# Side-chain swaps in a minibinder against MraZ

The target was the transcriptional regulator MraZ from Lactobacillus helveticus.

Target sequence: MFMGEYHHNLDNKGRLIIPAKLRDQIENKMVFTRGMEGCIFGYSMEEWQKIEAKLAKLPLTKRNTRKFMRLFYSGAMESEFDKQGRVNFTSTLKAHAGLIKECVIIGVSDRIEIWAKERWDSFEEEANEDYDDIAENLDDIEL

Starting binder sequence: DEEFLRSLMEILKEWLAENVRDPENAERLLRAAEEFLREVFEFMGMSPERRSRVVEEMMRELRRYAEELLRSQ

Backbone model:
Amino acid sequence: MFMGEYHHNLDNKGRLIIPAKLRDQIENKMVFTRGMEGCIFGYSMEEWQKIEAKLAKLPLTKRNTRKFMRLFYSGAMESEFDKQGRVNFTSTLKAHAGLIKECVIIGVSDRIEIWAKERWDSFEEEANEDYDDIAENLDDIEL
Amino acid sequence: DEEFLRSLMEILKEWLAENVRDPENAERLLRAAEEFLREVFEFMGMSPERRSRVVEEMMRELRRYAEELLRSQ
Repeated sequence: MFMGEYHHNLDNKGRLIIPAKLRDQIENKMVFTRGMEGCIFGYSMEEWQKIEAKLAKLPLTKRNTRKFMRLFYSGAMESEFDKQGRVNFTSTLKAHAGLIKECVIIGVSDRIEIWAKERWDSFEEEANEDYDDIAENLDDIEL
Repeated sequence: DEEFLRSLMEILKEWLAENVRDPENAERLLRAAEEFLREVFEFMGMSPERRSRVVEEMMRELRRYAEELLRSQ
């Protein structure tokens, strides 16, 4: 189970340390994918296999399955950590997430998330605004 | 993200065209497609509000397409 918020910078070769507390739960491999909100998701091999099994339940023909898997995997990478626990993401994943220097790494139960610091701050700011709006609307409810 | 959704829609349309035979079968395929889309978009981290909207839009098009397939038979 992944938990916590960690702050690390990309090094001069564009590699990112994944915190040991997150890495200790897995066998030296992760699959990284695009997060639709503009971040990178990281999954253990075990969790990735569960996702693949769910996707295999759709009764696609072999051809459609191949096309979907090609589409689905095109944005993903399987990676081992180096001896220091670092990953070097593809340029495509770095561009998708806007990773330049400062990163925030979040454990979210069954995955980790890697965010550019400024995107994480903006994402939190938007979430807080939505929460405040909900609270104000509840206060307006008549009795 | 638009190119991913368009490509996914094309894959699902081809799948429907290969497997739709009658209205009951079409309904089962459409339900399976909806569950598949919700799982994929949840996995990819699409927000719940956006996911509901996008799934609804895609399912509307898939249903229209399935009806066309049934009429052409």

All structures and binding outcomes described here came from computation, not from experiment.

## 1. Glu18Lys + Arg50Gln

Binder Glu18, in helix 1, hydrogen-bonded to target Thr61 and formed a salt bridge with Arg63, while Arg50, in helix 3, grazed target Met36. The candidate ranked lower than the starting design. It could not be placed reliably; repulsion between Lys18 and target Arg63 was a possible cause.

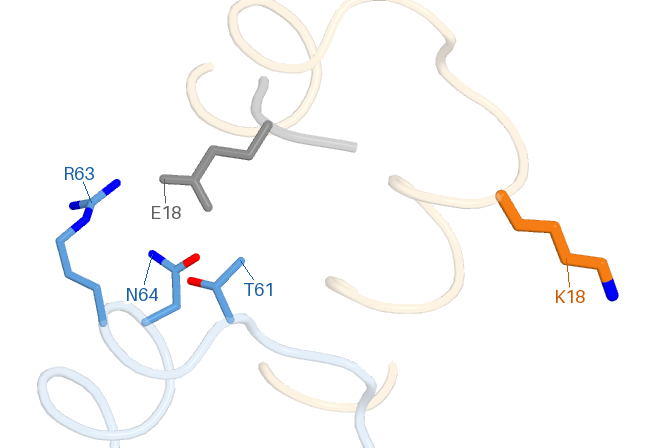
Glu18Lys overlaid on the earlier pose, with the old side chain gray, the new one orange, and target Thr61, Arg63 and Asn64 blue. Only one of the repeated predictions is pictured each time, with dashes for its possible hydrogen bonds; some don't hold up in repeat predictions, and the text doesn't count them.

## 2. Glu14Asp + Val20Ala

In binder helix 1, Glu14 paired with target Arg63 and Lys67; loop residue Val20 had no stable contact. The ranking was essentially unchanged, so the starting sequence remained the working design. The shorter Asp14 kept only the Lys67 salt bridge, suggesting that its link to Arg63 was dispensable.

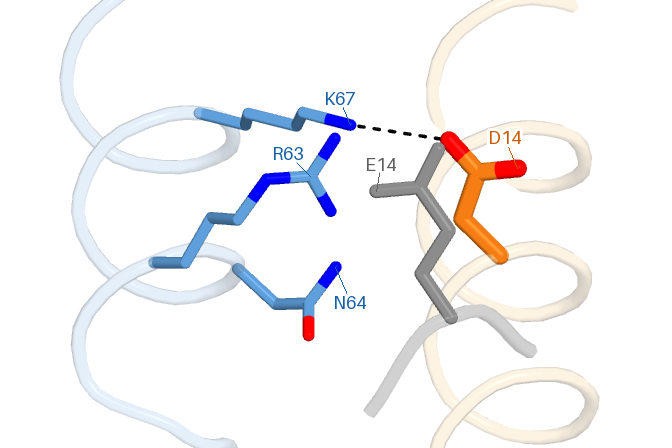
Glu14Asp with target Arg63, Asn64 and Lys67.

## 3. Trp15Tyr + Glu34Arg + Glu49Ala

Binder Trp15, in helix 1, lay against target loop residues Leu58, Pro59 and Leu60 and hydrogen-bonded to the Pro59 backbone. Binder Glu34 and Glu49 lacked stable contacts. The swaps were expected to enhance affinity and were carried forward. Tyr15 met target Leu60, Thr61 and Asn64, while binder Leu12, Ala32 and Glu35 gained contacts with the loop. The smaller ring may have let both helices settle closer, although the distant charge changes could also have contributed.

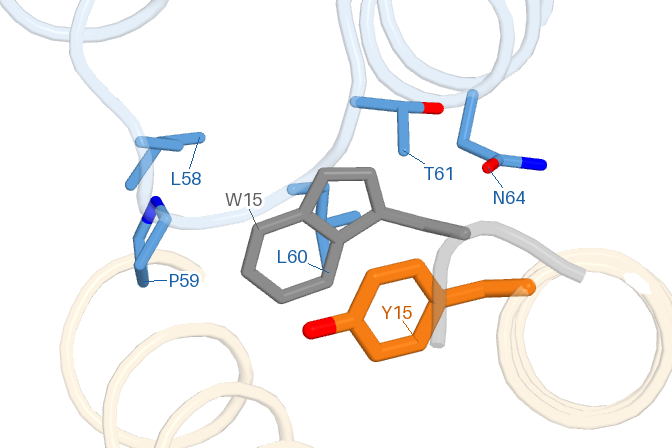
Trp15Tyr with target Leu58, Pro59, Leu60, Thr61 and Asn64.

## 4. Glu39Asp

Binder Glu39, in helix 2, rested against target Leu58. This candidate was inferior by the score. Asp39 made no lasting contact, and binder Glu35 lost target Pro59. Since the charge was preserved, side-chain reach probably mattered.

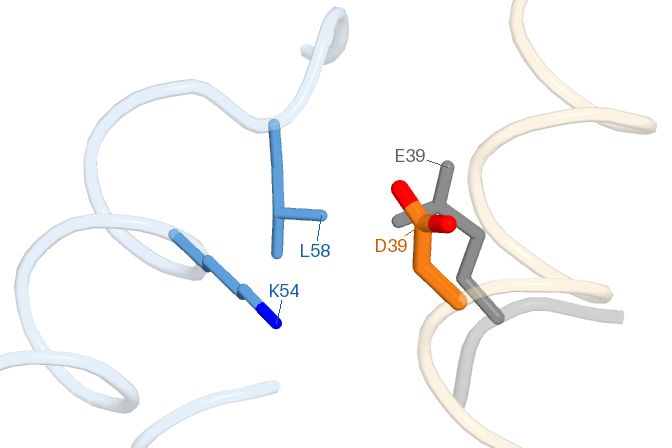
Glu39Asp with target Lys54 and Leu58.

## 5. Ser47Arg

Binder Ser47, in the loop after helix 2, hydrogen-bonded through its backbone to target Glu37. The candidate ranked higher and became the working design. Arg47 kept that bond, lay against target Glu37 and Phe123, and formed a salt bridge with Glu126. Its long stem and positive tip appeared to suit this aromatic and acidic patch.

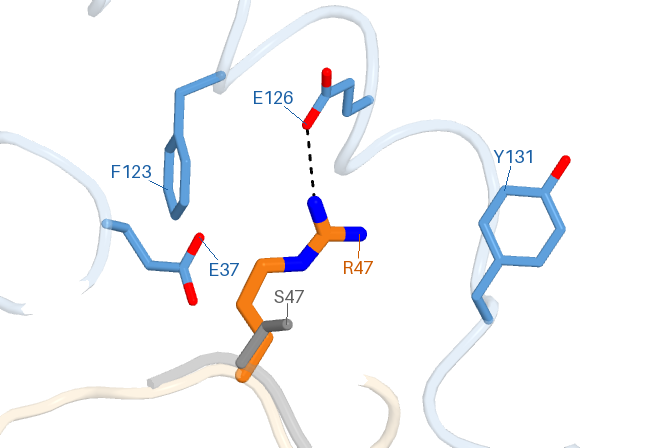
Ser47Arg with target Glu37, Phe123, Glu126 and Tyr131.

## 6. Phe36His

Binder Phe36, in helix 2, sat among target Leu58, Pro59, Leu60 and Phe68. The swap was expected to reduce affinity sharply. His36 retained most of these neighbors, exchanging Pro59 for Thr61, but binder Tyr15 lost target Thr61 and Asn64. A smaller, polar ring was probably a poor match for this hydrophobic site.

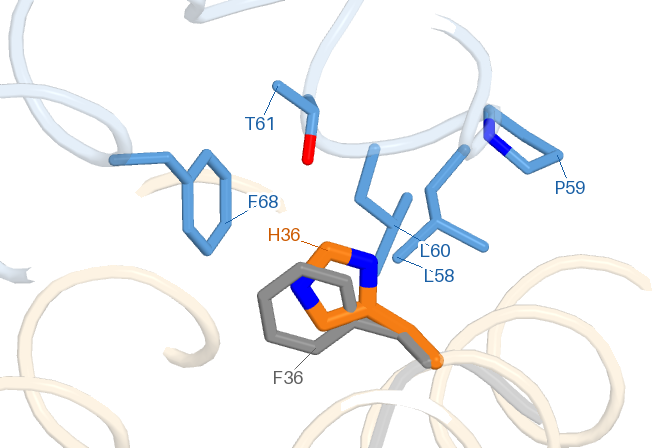
Phe36His with target Leu58, Pro59, Leu60, Thr61 and Phe68.

## 7. Glu35Phe

Binder Glu35, in helix 2, touched target Pro59. The candidate ranked far lower. No dependable model of the complex emerged, so contacts could not explain the drop.

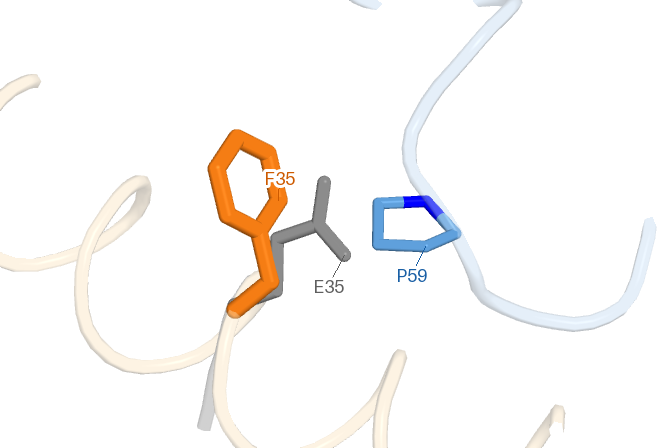
Glu35Phe overlaid on the earlier pose beside target Pro59.

## 8. Met44Ala

At the end of binder helix 2, Met44 contacted target Met36 and Phe72 and shared a backbone hydrogen bond with Met36. This candidate was expected to be a weaker binder. Ala44 preserved the Met36 interactions but lost Phe72, suggesting that a long nonpolar side chain was useful here.

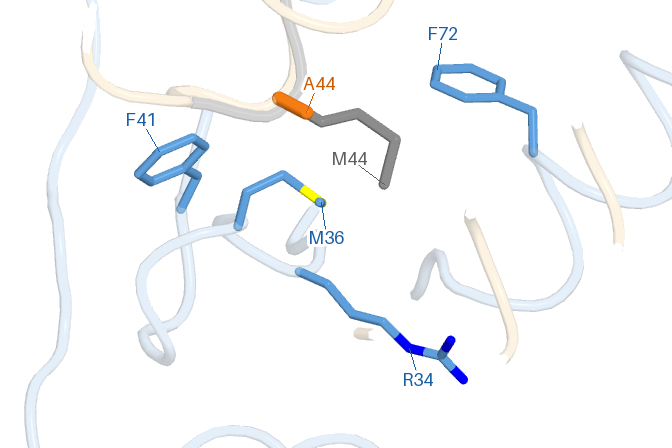
Met44Ala with target Arg34, Met36, Phe41 and Phe72.

## 9. Asp1Asn + Leu8Lys + Met44Ala

Binder Asp1 brushed target Met36 and His96, Leu8 in helix 1 touched target Phe68, and Met44 contacted target Met36 and Phe72. The combination was far inferior by the score, and its placement was uncertain. Because Met44Ala alone had cost less, the other swaps probably added harm, most plausibly by putting a charged lysine against Phe68.

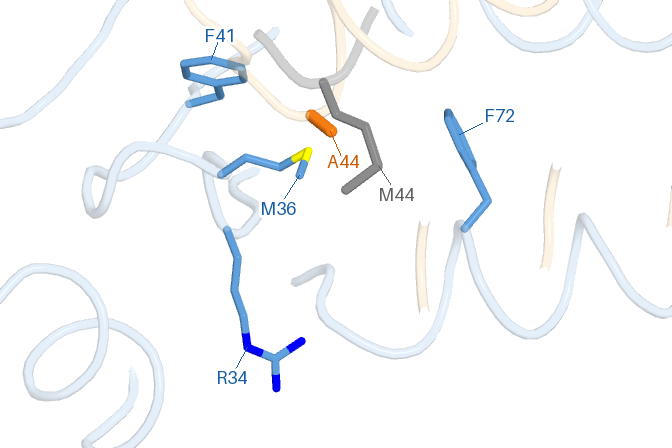
Met44Ala near target Arg34, Met36, Phe41 and Phe72.

## 10. Phe43Ile + Glu56Arg

Binder Phe43, in helix 2, contacted target Tyr43, Ile51, Leu55 and Phe72; Glu56, in helix 3, had no regular partner. Expected to be a stronger binder, this candidate became the working design. Ile43 lay along target helix residues Ile51, Lys54 and Leu55, and Arg56 made no stable contact. A compact, branched side chain may have fitted that helix better, but neither swap was tested alone.

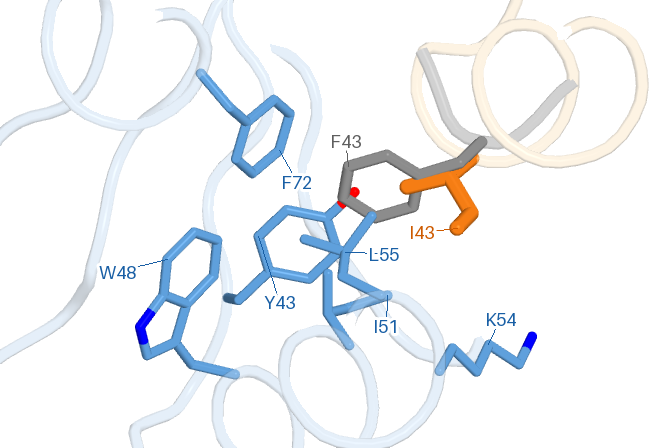
Phe43Ile with target Tyr43, Trp48, Ile51, Lys54, Leu55 and Phe72.

## 11. Leu8Gly

Binder Leu8 leaned on target Phe68. The swap was expected to reduce affinity greatly. Gly8 only skimmed target Phe68 and Leu71. Lost hydrophobic packing was the likely reason, and glycine may also have destabilized helix 1.

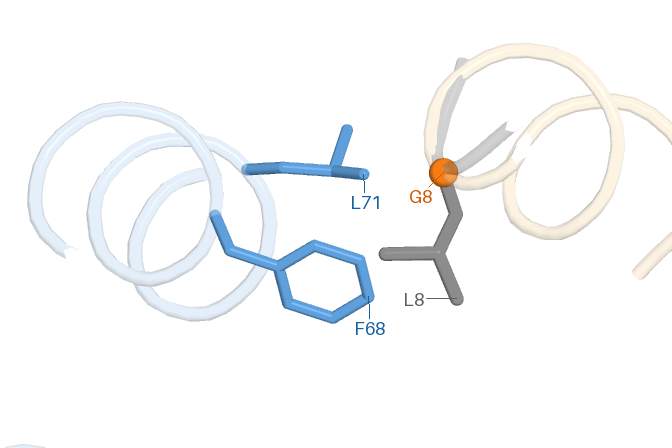
Leu8Gly with target Phe68 and Leu71.

## 12. Phe36Leu + Met46Gln + Arg47Ile

Binder Phe36 contacted target Leu58 through Leu60 and Phe68, and loop residue Met46 touched target Met36. Binder Arg47 engaged target Glu37 and Phe123, with salt bridges to Glu126 and Asp130. The candidate ranked far lower. Leu36 lost Pro59 and Phe68, Gln46 kept Met36, and Ile47 touched target Phe123, Ala127 and Asp130 without pairing charges. Losses at binder positions 36 and 47 probably outweighed gains elsewhere.

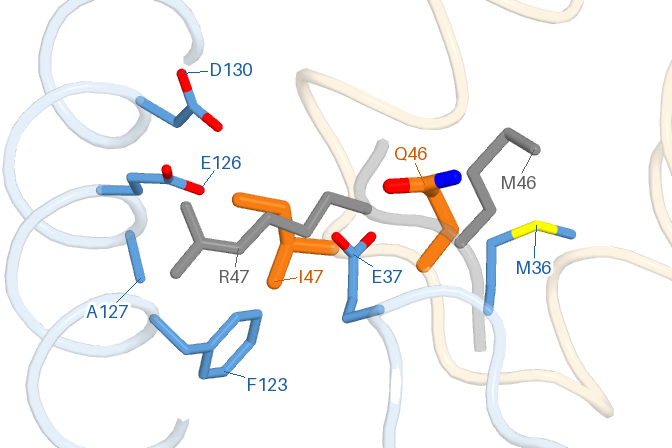
Met46Gln + Arg47Ile with target Met36, Glu37, Phe123, Glu126, Ala127 and Asp130.

## 13. Glu18Lys + Asn19Ala

Binder Glu18 formed a salt bridge with target Arg63, and its neighbor Asn19 grazed target Thr61 and Asn64. A weaker binder was expected from this pair. Lys18 brought positive charge close to Arg63, and Ala19 had no stable contact. Turning attraction into repulsion was the likely cost, consistent with candidate 1.

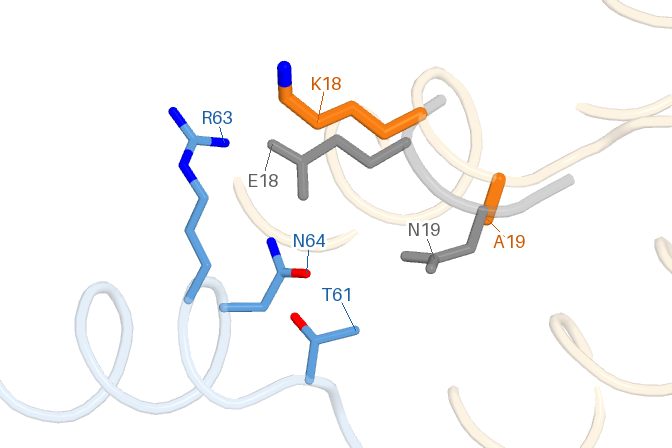
Glu18Lys + Asn19Ala with target Thr61, Arg63 and Asn64.

## 14. Glu14Asp + Glu39Ile + Ser52Arg

Binder Glu14 paired with target Arg63 and Lys67, Glu39 touched target Leu58, and Ser52, in helix 3, had no lasting contact. The candidate was superior by the score, and all three swaps were kept. Asp14 retained Lys67, Ile39 rested on Leu58, and Arg52 found no partner. Because Glu14Asp had appeared neutral in candidate 2, a better hydrophobic match at position 39 was a plausible but unisolated cause.

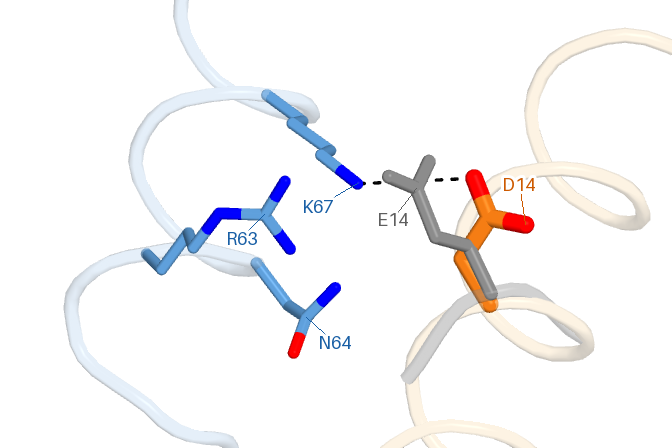
Glu14Asp beside target Arg63, Asn64 and Lys67.

## 15. Asp1Glu + Glu18Val + Arg56Asn

Binder Asp1 touched target Met36, Glu18 paired with target Arg63 and Lys67, and Arg56 lacked stable contacts. Together, the swaps were expected to reduce affinity substantially. The binding arrangement was unresolved, but valine cannot form salt bridges, which made position 18 the main suspect.

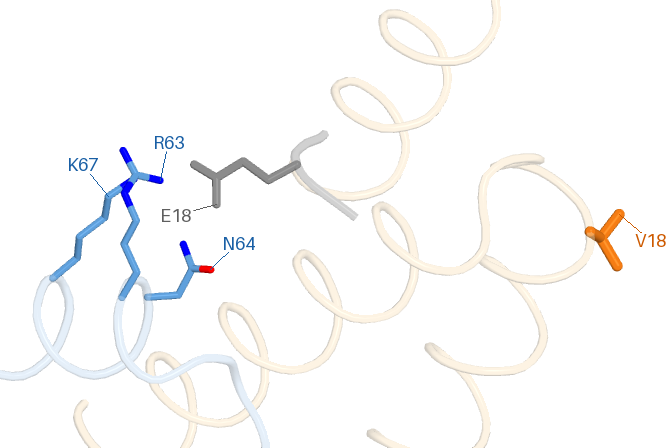
Glu18Val overlaid on the earlier pose with target Arg63, Asn64 and Lys67.

## 16. Ile11Met + Glu35Asp + Phe36Ile

Binder Ile11, in helix 1, contacted target Lys67 and Phe68, Glu35 touched target Pro59, and Phe36 spanned the target's Leu58 loop and Phe68. This candidate was expected to be a much weaker binder. Met11 lost Lys67, Asp35 lost Pro59, and Ile36 no longer reached Phe68. The result again suggested a preference for phenylalanine at position 36, although any of the swaps could have contributed.

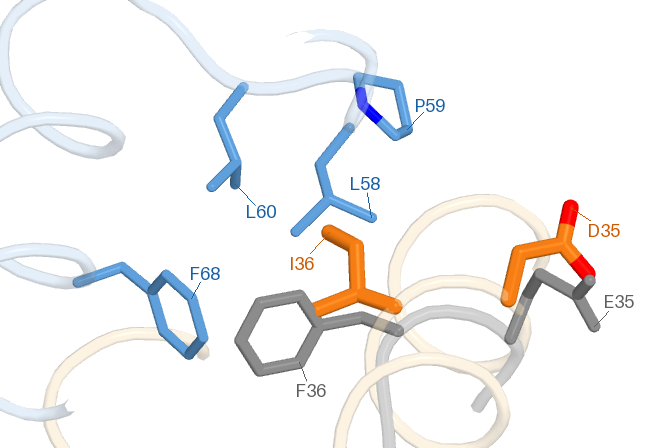
Glu35Asp + Phe36Ile with target Leu58, Pro59, Leu60 and Phe68.

## 17. Asp14Glu + Tyr15Trp + Arg47Ser

Binder Asp14 paired with target Lys67, Tyr15 contacted target Leu60, Thr61 and Asn64, and Arg47 engaged target Glu37, Phe123 and Glu126. With these starting residues restored, the candidate ranked far lower. Glu14 and Trp15 kept the same partners, whereas Ser47 retained only its backbone bond to Glu37. Losing the arginine was therefore the likeliest cause.

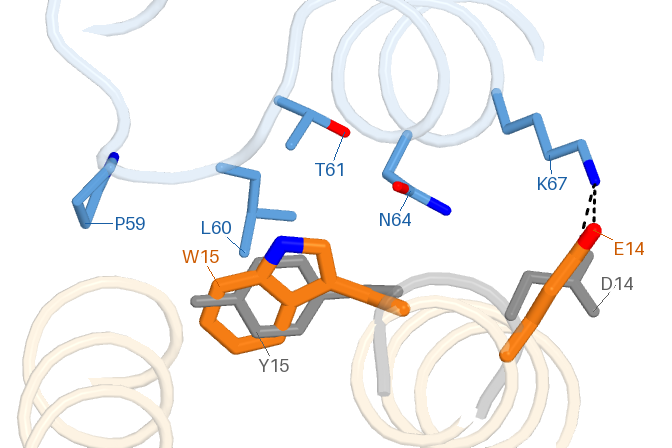
Asp14Glu + Tyr15Trp with target Pro59, Leu60, Thr61, Asn64 and Lys67.

## 18. Ile11Val + Glu18Ala + Ile43Lys

Binder Ile11 touched target Lys67 and Phe68, Glu18 paired with target Arg63 and Lys67, and Ile43 lay against target Ile51, Lys54 and Leu55. By the score, the candidate was far inferior. It had no reliable placement; removing the acid at position 18 and putting lysine on a largely nonpolar patch could both have hurt.

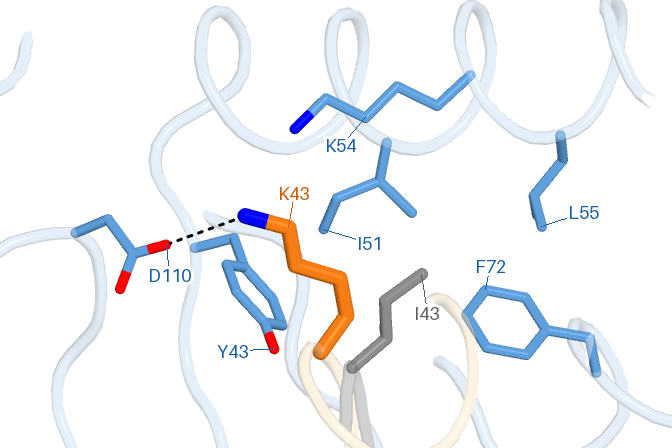
Ile43Lys with target Tyr43, Ile51, Lys54, Leu55, Phe72 and Asp110.

## Final design and predicted preferences

Candidate 14 was the best overall and ranked far higher than the start. It carried Glu14Asp + Trp15Tyr + Glu34Arg + Glu39Ile + Phe43Ile + Ser47Arg + Glu49Ala + Ser52Arg + Glu56Arg, and its interface was predicted with confidence.

Final binder sequence: DEEFLRSLMEILKDYLAENVRDPENAERLLRAAREFLRIVFEIMGMRPARRRRVVREMMRELRRYAEELLRSQ

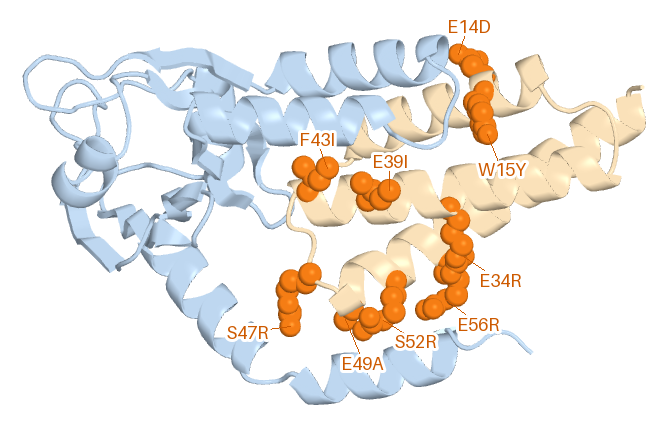
The final complex, with the target pale blue, the binder pale orange, and side chains that differ from the start as orange spheres.

The predictions favored a hydrophobic center, with binder Leu8 and Phe36 against target Phe68, Phe36 also covering the Leu58 loop, and Met44 reaching target Phe72. Combined swaps gave less direct support to binder Tyr15 beside target Leu60, Ile39 on target Leu58, and Ile43 against target Ile51 and Leu55.

Around that center, they favored complementary charges: acids at binder positions 14 and 18 facing target Lys67 and Arg63, and arginine at position 47 facing target Glu126. They argued against shortening binder residues 8, 39 or 44, replacing Phe36 with a polar or aliphatic residue, and placing phenylalanine at position 35. Less certainly, they also disfavored removing the acid at position 18 or introducing lysine at positions 8 or 43.